Fitting a nanobody to a charged, helical face of acylphosphatase

This site on an acylphosphatase from Actinomycetes mixes acidic side chains, arginines and nonpolar patches, mostly on helices. A binder has to cover the nonpolar surface while leaving each charge with either a partner or access to water. Here the binder is a nanobody. All structures and binding outcomes below are model predictions, with nothing measured experimentally.

Target: MADQSADRPAPSRGCTTGRLLRVSGRVQGVFFRASTQSEAEDLSLTGWVRNTDQGDVEVLIGGQGPAVDALIRWCHRGPEKARVDHVDERGATDEELASLPASGFEIRR

Starting nanobody: QVQLVESGGGLVQAGGSLRLSCAASGSISNILVMGWYRQAPGKQRELVATIDFAGSTKYADSVKGRFTISRDNAKNTVYLQMNSLKPEDTAVYYCRHILAAPPGVIRYWGQGTQVTVSS

A model of the two together, with the target as the first chain:
């Protein structure tokens, strides 16, 4: 694990890895977005999560690779009341990386 | 299994300093985030500071400029330097580590160390 002093500046958003997920199943109305936000904040990730009109949850995740991977694995399970059928995953586009919040993880419409 | 042991708490006068340490047992290879939380009587546990594996830090607004989180890779230890302490900093301070543990994460908490700041 890399040693870092507390007086180092924090990395800017969009620093290493960006991924977009589309999560399908019984995933709306089960606290998926709130739970994703909580997990992402614990993992020091930036990004957003939203419900889609098609009944899916869409998640844009930015941050350090291992932490991004951990959130993706969590999304395959989701919160207790969710039933996750599929997680479609791709690399974020340059526009999506530029659109990541500077900090924090947002719930969007 | 990982066991976290906090040390460095105690009684200190307002304006003073303390340094908390949190040592992890065994070898830890999959640490994602380390942090300090605190809980004052009658209040919810709150985040104080975190440091991720890349060294990025985050602080509660109430402690910015006064507290510094750091880590020692060789000892698997995280520190919280607390300067300019105030009575409202009085709380039990908890260390927490989050490790990757597919298919998810594991959160480890220490037992807590009391910090009491007298006026």
């Amino acid at each position: 694990m890399a040693d870092q002093s507390a007086d180092r500046p924090a990395p800017s958003r969009g620093c290493t890895t960006g991924r977009l997920l589309r999560v399908s199943g019984r995933v709306q109305g089960v606290f998926f977005r709130a739970s994703t936000q909580s997990e992402a904040e614990d993992l020091s990730l930036t990004g957003w999560v939203r419900n889609t009109d098609q009944g899916d949850v869409e998640v844009l995740i930015g941050g350090q690779g291992p932490a991004v991977d951990a959130l993706i694995r969590w999304c395959h399970r989701g919160p207790e009341k969710a039933r996750v059928d599929h997680v479609d995953e791709r690399g974020a586009t340059d526009e999506e990386l530029a659109s990541l919040p500077a900090s924090g993880f947002e719930i969007r419409r | 299994q990982v066991q976290l042991v906090e040390s460095g708490g105690g009684l200190v006068q307002a304006g003073g300093s303390l340094r908390l340490s949190c040592a992890a047992s065994g070898s830890i290879s999959n640490i994602l985030v380390m942090g300090w939380y605190r809980q004052a009587p009658g209040k919810q546990r709150e985040l104080v500071a975190t440091i991720d594996f890349a060294g990025s830090t985050k602080y509660a607004d109430s402690v910015k400029g006064r507290f510094t989180i750091s880590r020692d890779n060789a000892k698997n230890t995280v520190y919280l330097q607390m300067n300019s302490l105030k009575p409202e900093d009085t709380a039990v301070y908890y260390c927490r580590h989050i490790l990757a543990a597919p298919p998810g994460v594991i959160r480890y908490w220490g037992q807590g160390t009391q910090v009491t700041v007298s006026s």

Residues are numbered sequentially along each chain, without an antibody numbering scheme. At the start, the nanobody's CDR1 loop sets Leu32 against target Leu43 and Pro66, and Val33 against Leu43. In CDR2, Phe53 and Ala54 rest on target Gln64. In CDR3, Arg96 forms a salt bridge with target Asp42, Arg107 bridges to Glu39 and Asp42, Ile98 packs against Asp42, and Pro102 lies on Arg73.

Every swap is in the nanobody. Each variant is made from, and compared with, the best design so far, called the parent sequence.

1. Q: Which is predicted to bind more tightly, the parent sequence or a variant with tryptophan in place of Ala100? A: The parent sequence, by a wide margin. Ala100, in CDR3, only grazes target Arg73, and with tryptophan the model finds no reliable way to dock the nanobody. The large indole ring probably needs more room than this position offers.

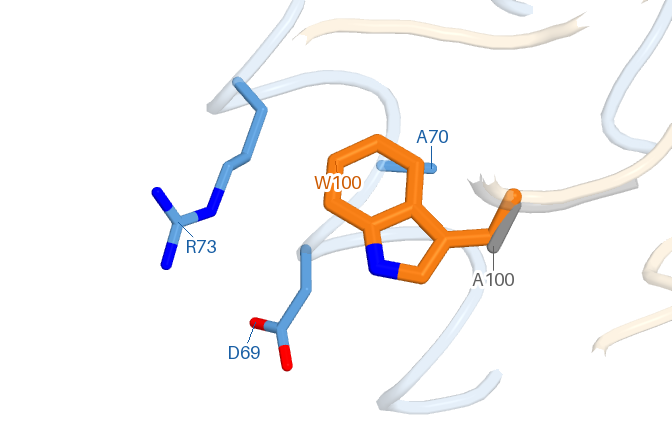
Tryptophan in place of Ala100 near target Asp69, Ala70 and Arg73, with the old side chain gray, the new one orange and target residues blue. Each close-up shows one of several predicted models, with close polar atoms joined by dashes; a bond that most other predictions lack is treated as absent in the text.

2. Q: Is a variant with isoleucine in place of Ser56 and tryptophan in place of Pro102 expected to bind better or worse? A: About the same. In CDR2, Ser56 brushes target Ala10, while isoleucine makes no lasting contact. In CDR3, tryptophan only skims the target Arg73 that proline packed against. The nanobody shifts and its Pro103 gains a backbone hydrogen bond to Arg73, so gains and losses may cancel. Neither swap is kept.

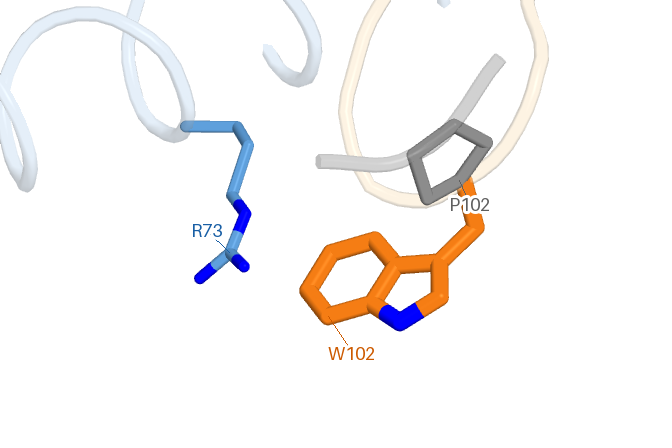
Tryptophan in place of Pro102, beside target Arg73.

3. Q: Is predicted binding gained or reduced with aspartate in place of Ser29? A: Neither; it is essentially unchanged. The pose shifts, but neither side chain at this CDR1 position holds a contact with the target. The added charge presumably faces water, and the parent sequence stays.

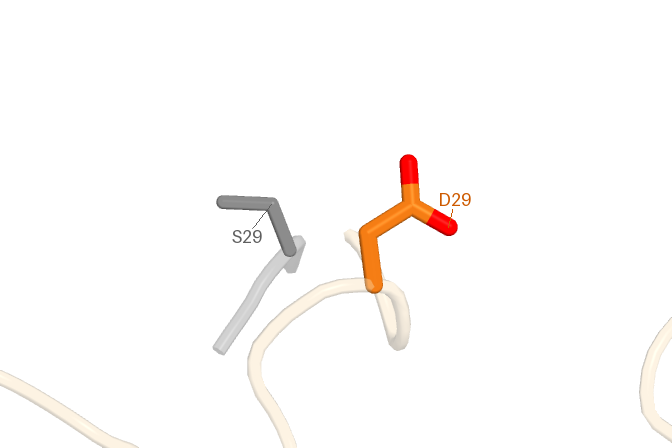
Aspartate in place of Ser29, with no target residue close enough to draw.

4. Q: Does alanine in place of Pro103 affect modelled binding? A: It seems to: binding improves. Proline in this CDR3 position lightly touches target Arg73, Trp74 and Arg77, whereas alanine settles against Arg77. As the pose shifts, nanobody Ala101 gains a backbone hydrogen bond to Arg73 and Val105 packs against target Leu43, although Pro102 loses its packing with Arg73. Removing proline's ring plausibly frees the loop to fit the helices. This variant becomes the parent sequence.

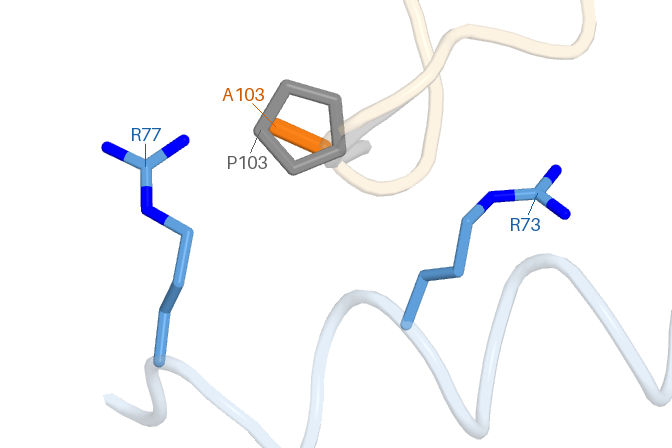
Alanine in place of Pro103, near target Arg73 and Arg77.

5. Q: How does predicted affinity change with tryptophan in place of Ala101 and valine in place of Gly104? A: It falls sharply. Position 101 loses its backbone hydrogen bond to target Arg73. Gly104 lies lightly against target Ala70, Arg73 and Trp74, while valine grazes only Arg73. The nanobody moves, and new packing between its Val105 and target Ala70 does not compensate. Either larger side chain could be displacing CDR3, and both are dropped.

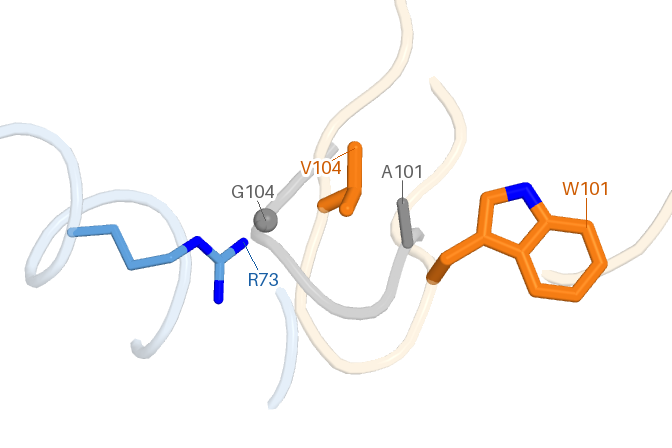
Valine in place of Gly104 and tryptophan in place of Ala101 near target Arg73, with the old binder laid onto the new pose.

6. Q: What affinity change is expected with phenylalanine in place of Leu32? A: A large decrease. Leu32 in CDR1 fits against target Leu43 and Pro66, and the variant has no dependable pose. Both side chains are hydrophobic, so shape is the likely difficulty: a flat, rigid ring may not fit where branched leucine does. Leucine stays.

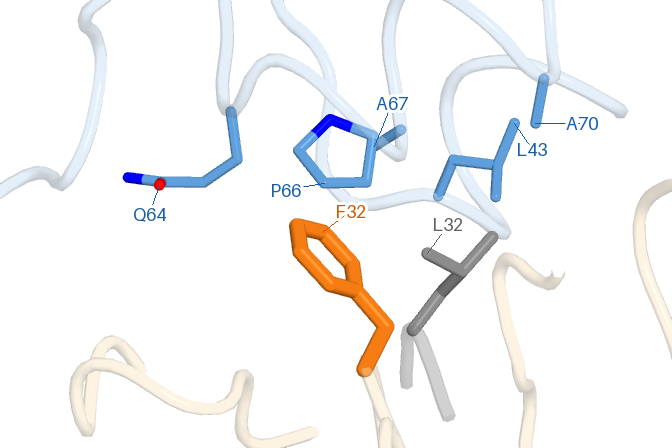
Phenylalanine in place of Leu32, among target Leu43, Gln64, Pro66, Ala67 and Ala70.

7. Q: Compare the parent sequence with a variant carrying tryptophan in place of Phe53, methionine in place of Ile98 and proline in place of Gly104: which is predicted to bind more tightly? A: The parent sequence, by far. In its current pose, Phe53 has no stable contact, Ile98 packs against target Asp42, and Gly104 skims the helix bearing Arg73. The variant cannot be placed with confidence. Proline could distort CDR3, but the three swaps cannot be judged separately.

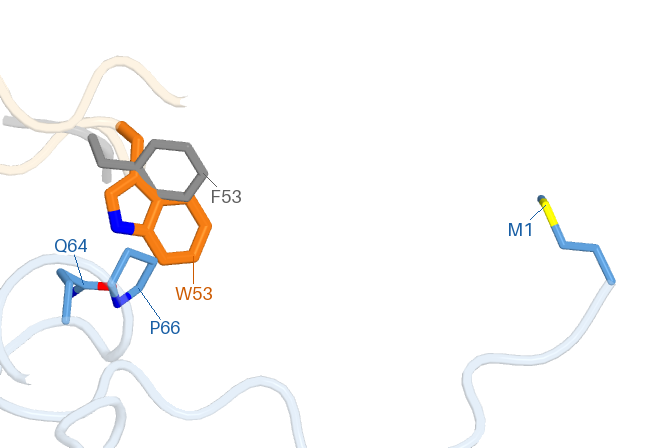
Tryptophan in place of Phe53, near target Met1, Gln64 and Pro66.

8. Q: Would isoleucine in place of both Ser56 and Arg107 make predicted binding better or worse? A: Much worse, with no convincing pose. Ser56 has no regular partner here, while Arg107 in CDR3 forms salt bridges with target Glu39 and Asp42, which isoleucine cannot do. Since Ile56 was tolerated in variant 2, losing the positive charge is the likelier cause. The parent sequence stands.

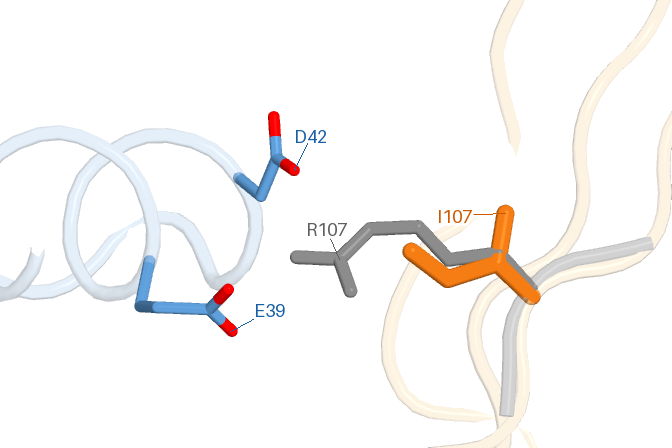
Isoleucine in place of Arg107 near target Glu39 and Asp42, with the variant laid onto the earlier design's pose.

9. Q: Is modelled binding gained or reduced with asparagine in place of Ala101 and serine in place of Val105? A: Gained. Asn101 keeps the backbone hydrogen bond to target Arg73. Serine trades valine's packing on target Leu43 for light contact with Glu39, Leu43 and Ala70. Nanobody Gly104 adds a backbone hydrogen bond to Arg73, and Arg107 now also packs against Asp42. A smaller residue at 105 may let CDR3 sit closer, though the credit belongs to the pair. Both swaps enter the parent sequence.

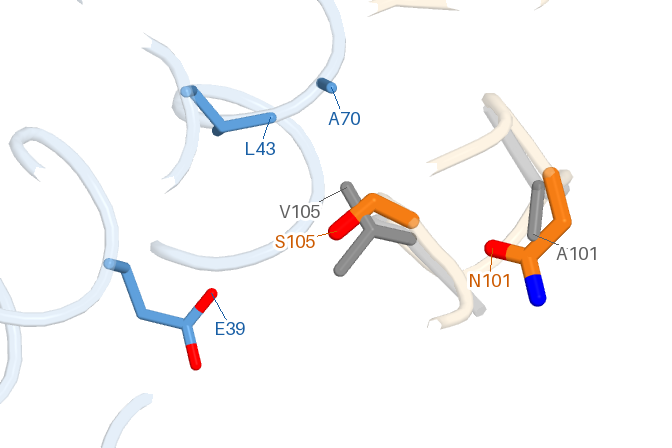
Serine in place of Val105 and asparagine in place of Ala101, with target Glu39, Leu43 and Ala70.

10. Q: Do leucine in place of Ile31 and serine in place of Asn101 affect predicted binding? A: They seem to: binding weakens. Position 31 in CDR1 has no sustained target contact with either residue, and Ser101 retains the backbone hydrogen bond to target Arg73. The contacts do not explain the decline, and the variant is set aside.

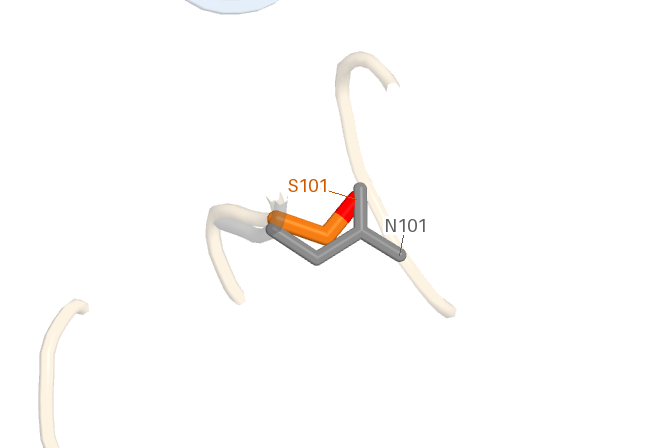
Serine in place of Asn101, with no target residue near enough to show.

11. Q: What happens to predicted affinity with isoleucine in place of Phe53 and tyrosine in place of Ala103? A: It rises. In this parent sequence, Phe53 packs against target Pro66, whereas isoleucine engages both Gln64 and Pro66. Ala103 now only brushes target Arg73 and Trp74, while tyrosine lies against Arg77 and makes a backbone hydrogen bond to it. Aromatic rings often pair well with arginine's flat, charged end. Either swap may contribute, and both are carried forward.

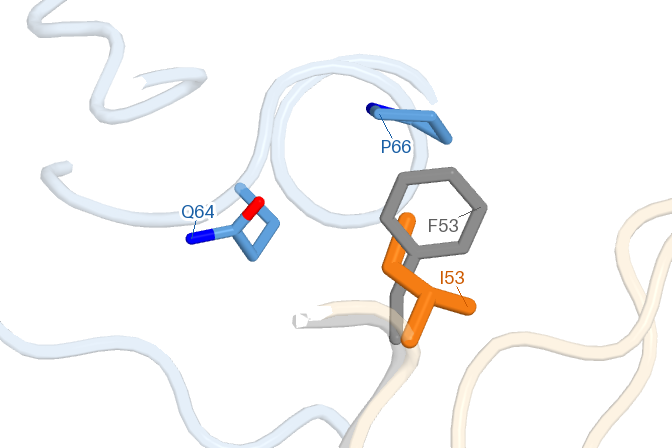
Isoleucine in place of Phe53, beside target Gln64 and Pro66.

12. Q: What is the expected affinity change with serine in place of Asp52, valine in place of Ile98 and threonine in place of Ser105? A: A large decrease, with no reliable docking. In the parent sequence, Asp52 in CDR2 grazes target Ser44 and Gln64, Ile98 rests on Asp42, and Ser105 now hydrogen-bonds to Glu39. Valine may leave a gap, or threonine's extra methyl may crowd the helix, but no swap is isolated. None is kept.

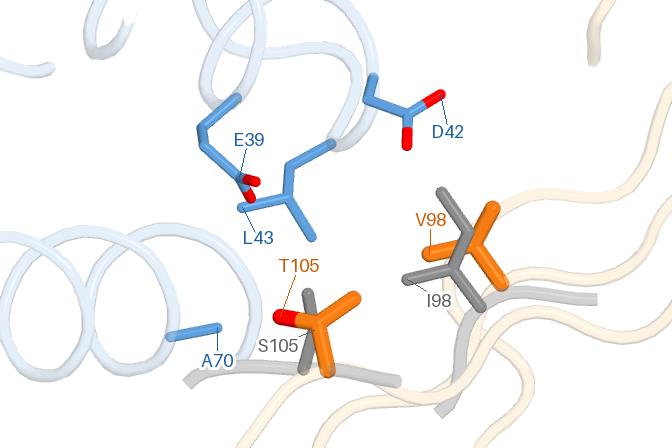
Threonine in place of Ser105 and valine in place of Ile98, near target Glu39, Asp42, Leu43 and Ala70.

13. Q: Which binds more tightly in the model, the parent sequence or a variant with glutamine in place of Asn101? A: The parent sequence, by a large margin. Glutamine is just one methylene longer and keeps the backbone hydrogen bond to target Arg73. Nanobody Leu32 loses packing against target Ala67, which hardly accounts for so large a fall. Asparagine may support the loop's shape in a way the contacts do not reveal.

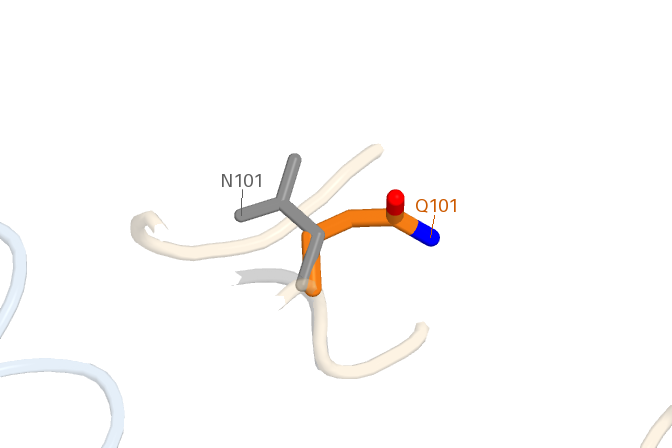
Glutamine in place of Asn101, with no target residue within drawing range.

14. Q: Is predicted binding better or worse with glutamate in place of Ala54 and tyrosine in place of both Ile98 and Asn101? A: Far worse, and the pose becomes uncertain. The swaps replace residues that pack against target Gln64, pack against Asp42 and bond through the backbone to Arg73, respectively. Each new side chain is larger, so crowding at any of these places is plausible. The parent sequence is retained.

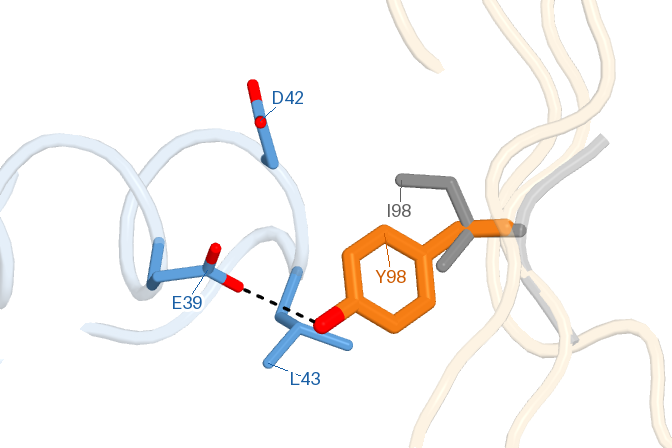
Tyrosine in place of Ile98, near target Glu39, Asp42 and Leu43.

15. Q: Is computed binding gained or reduced with phenylalanine in place of Ile53 and serine in place of Asn101? A: Reduced. Phenylalanine keeps the packing with target Pro66 but loses Gln64, and nanobody Leu32 comes away from Ala67. Ser101 preserves the backbone hydrogen bond to Arg73. Serine also appears in the weaker variant 10, so phenylalanine cannot be blamed alone. Ile53 and Asn101 stay.

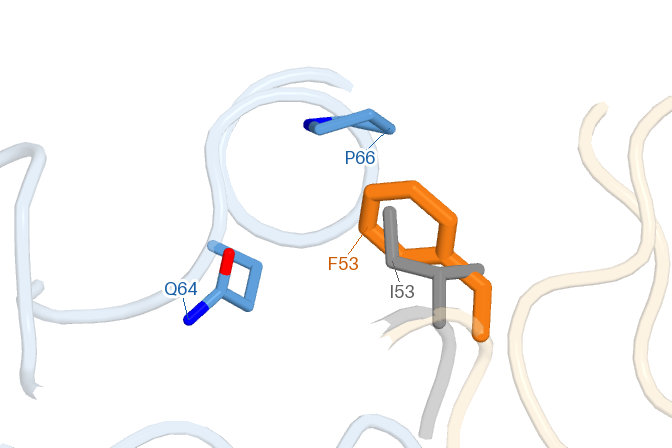
Phenylalanine in place of Ile53, beside target Gln64 and Pro66.

16. Q: Do leucine in place of Ile31, serine in place of Met34 and glycine in place of Ser105 affect predicted binding? A: They appear to: binding improves. Positions 31 and 34 in CDR1 make no lasting target contact before or after. Glycine gives up serine's hydrogen bond to target Glu39, and nanobody Leu32 loses its packing with Ala67. The contacts therefore do not explain the gain, which might come from how the loops settle. All three swaps are kept.

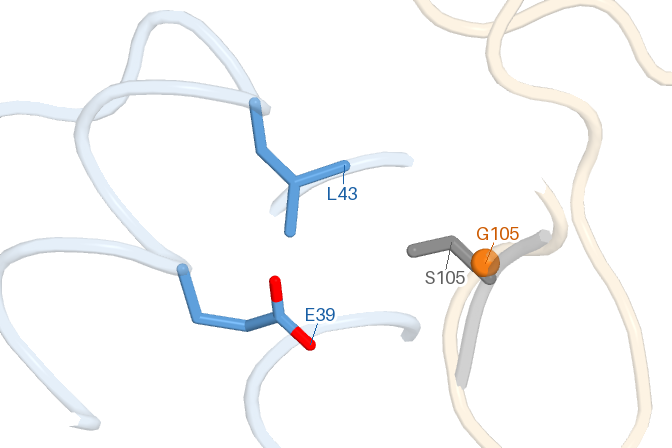
Glycine in place of Ser105, near target Glu39 and Leu43.

Variant 16 is the best design overall. It differs from the start by Leu31, Ser34, Ile53, Asn101, Tyr103 and Gly105, has a confidently modelled interface, and is predicted to bind far better.

Final nanobody: QVQLVESGGGLVQAGGSLRLSCAASGSISNLLVSGWYRQAPGKQRELVATIDIAGSTKYADSVKGRFTISRDNAKNTVYLQMNSLKPEDTAVYYCRHILANPYGGIRYWGQGTQVTVSS

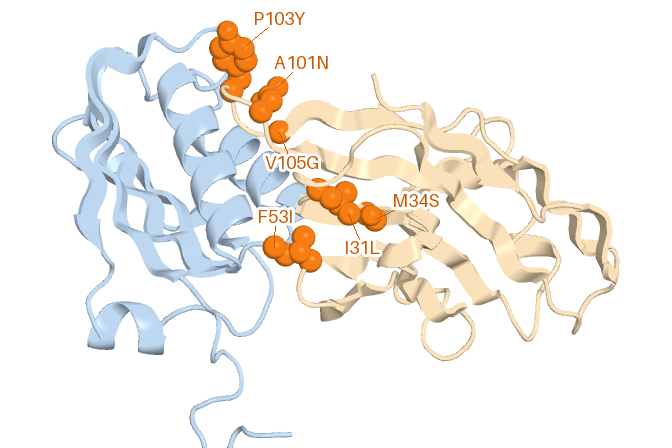
The whole final complex, with the target pale blue, the nanobody pale orange and the side chains that differ from the start as orange spheres.

The predictions favor positive charge opposite target Glu39 and Asp42, supplied by nanobody Arg96 and Arg107, with Ile98 packed alongside. Over target Leu43, Gln64 and Pro66, they favor compact aliphatic side chains: Leu32, Val33, Ile53 and Ala54. Target Arg73 is met by backbone hydrogen bonds from Asn101 and Gly104, and Arg77 by packing from Tyr103. The best designs have a small serine or glycine at 105. Arg96 and Val33 are never varied, so their case rests on contacts alone.

The predictions argue against tryptophan at 100, phenylalanine at 32, glutamine at 101 and proline at 103. Replacing Ile98, Gly104 or Arg107 also goes with much weaker predicted binding, though always alongside other swaps. Added bulk is generally disfavored here, with Tyr103 against target Arg77 the notable exception.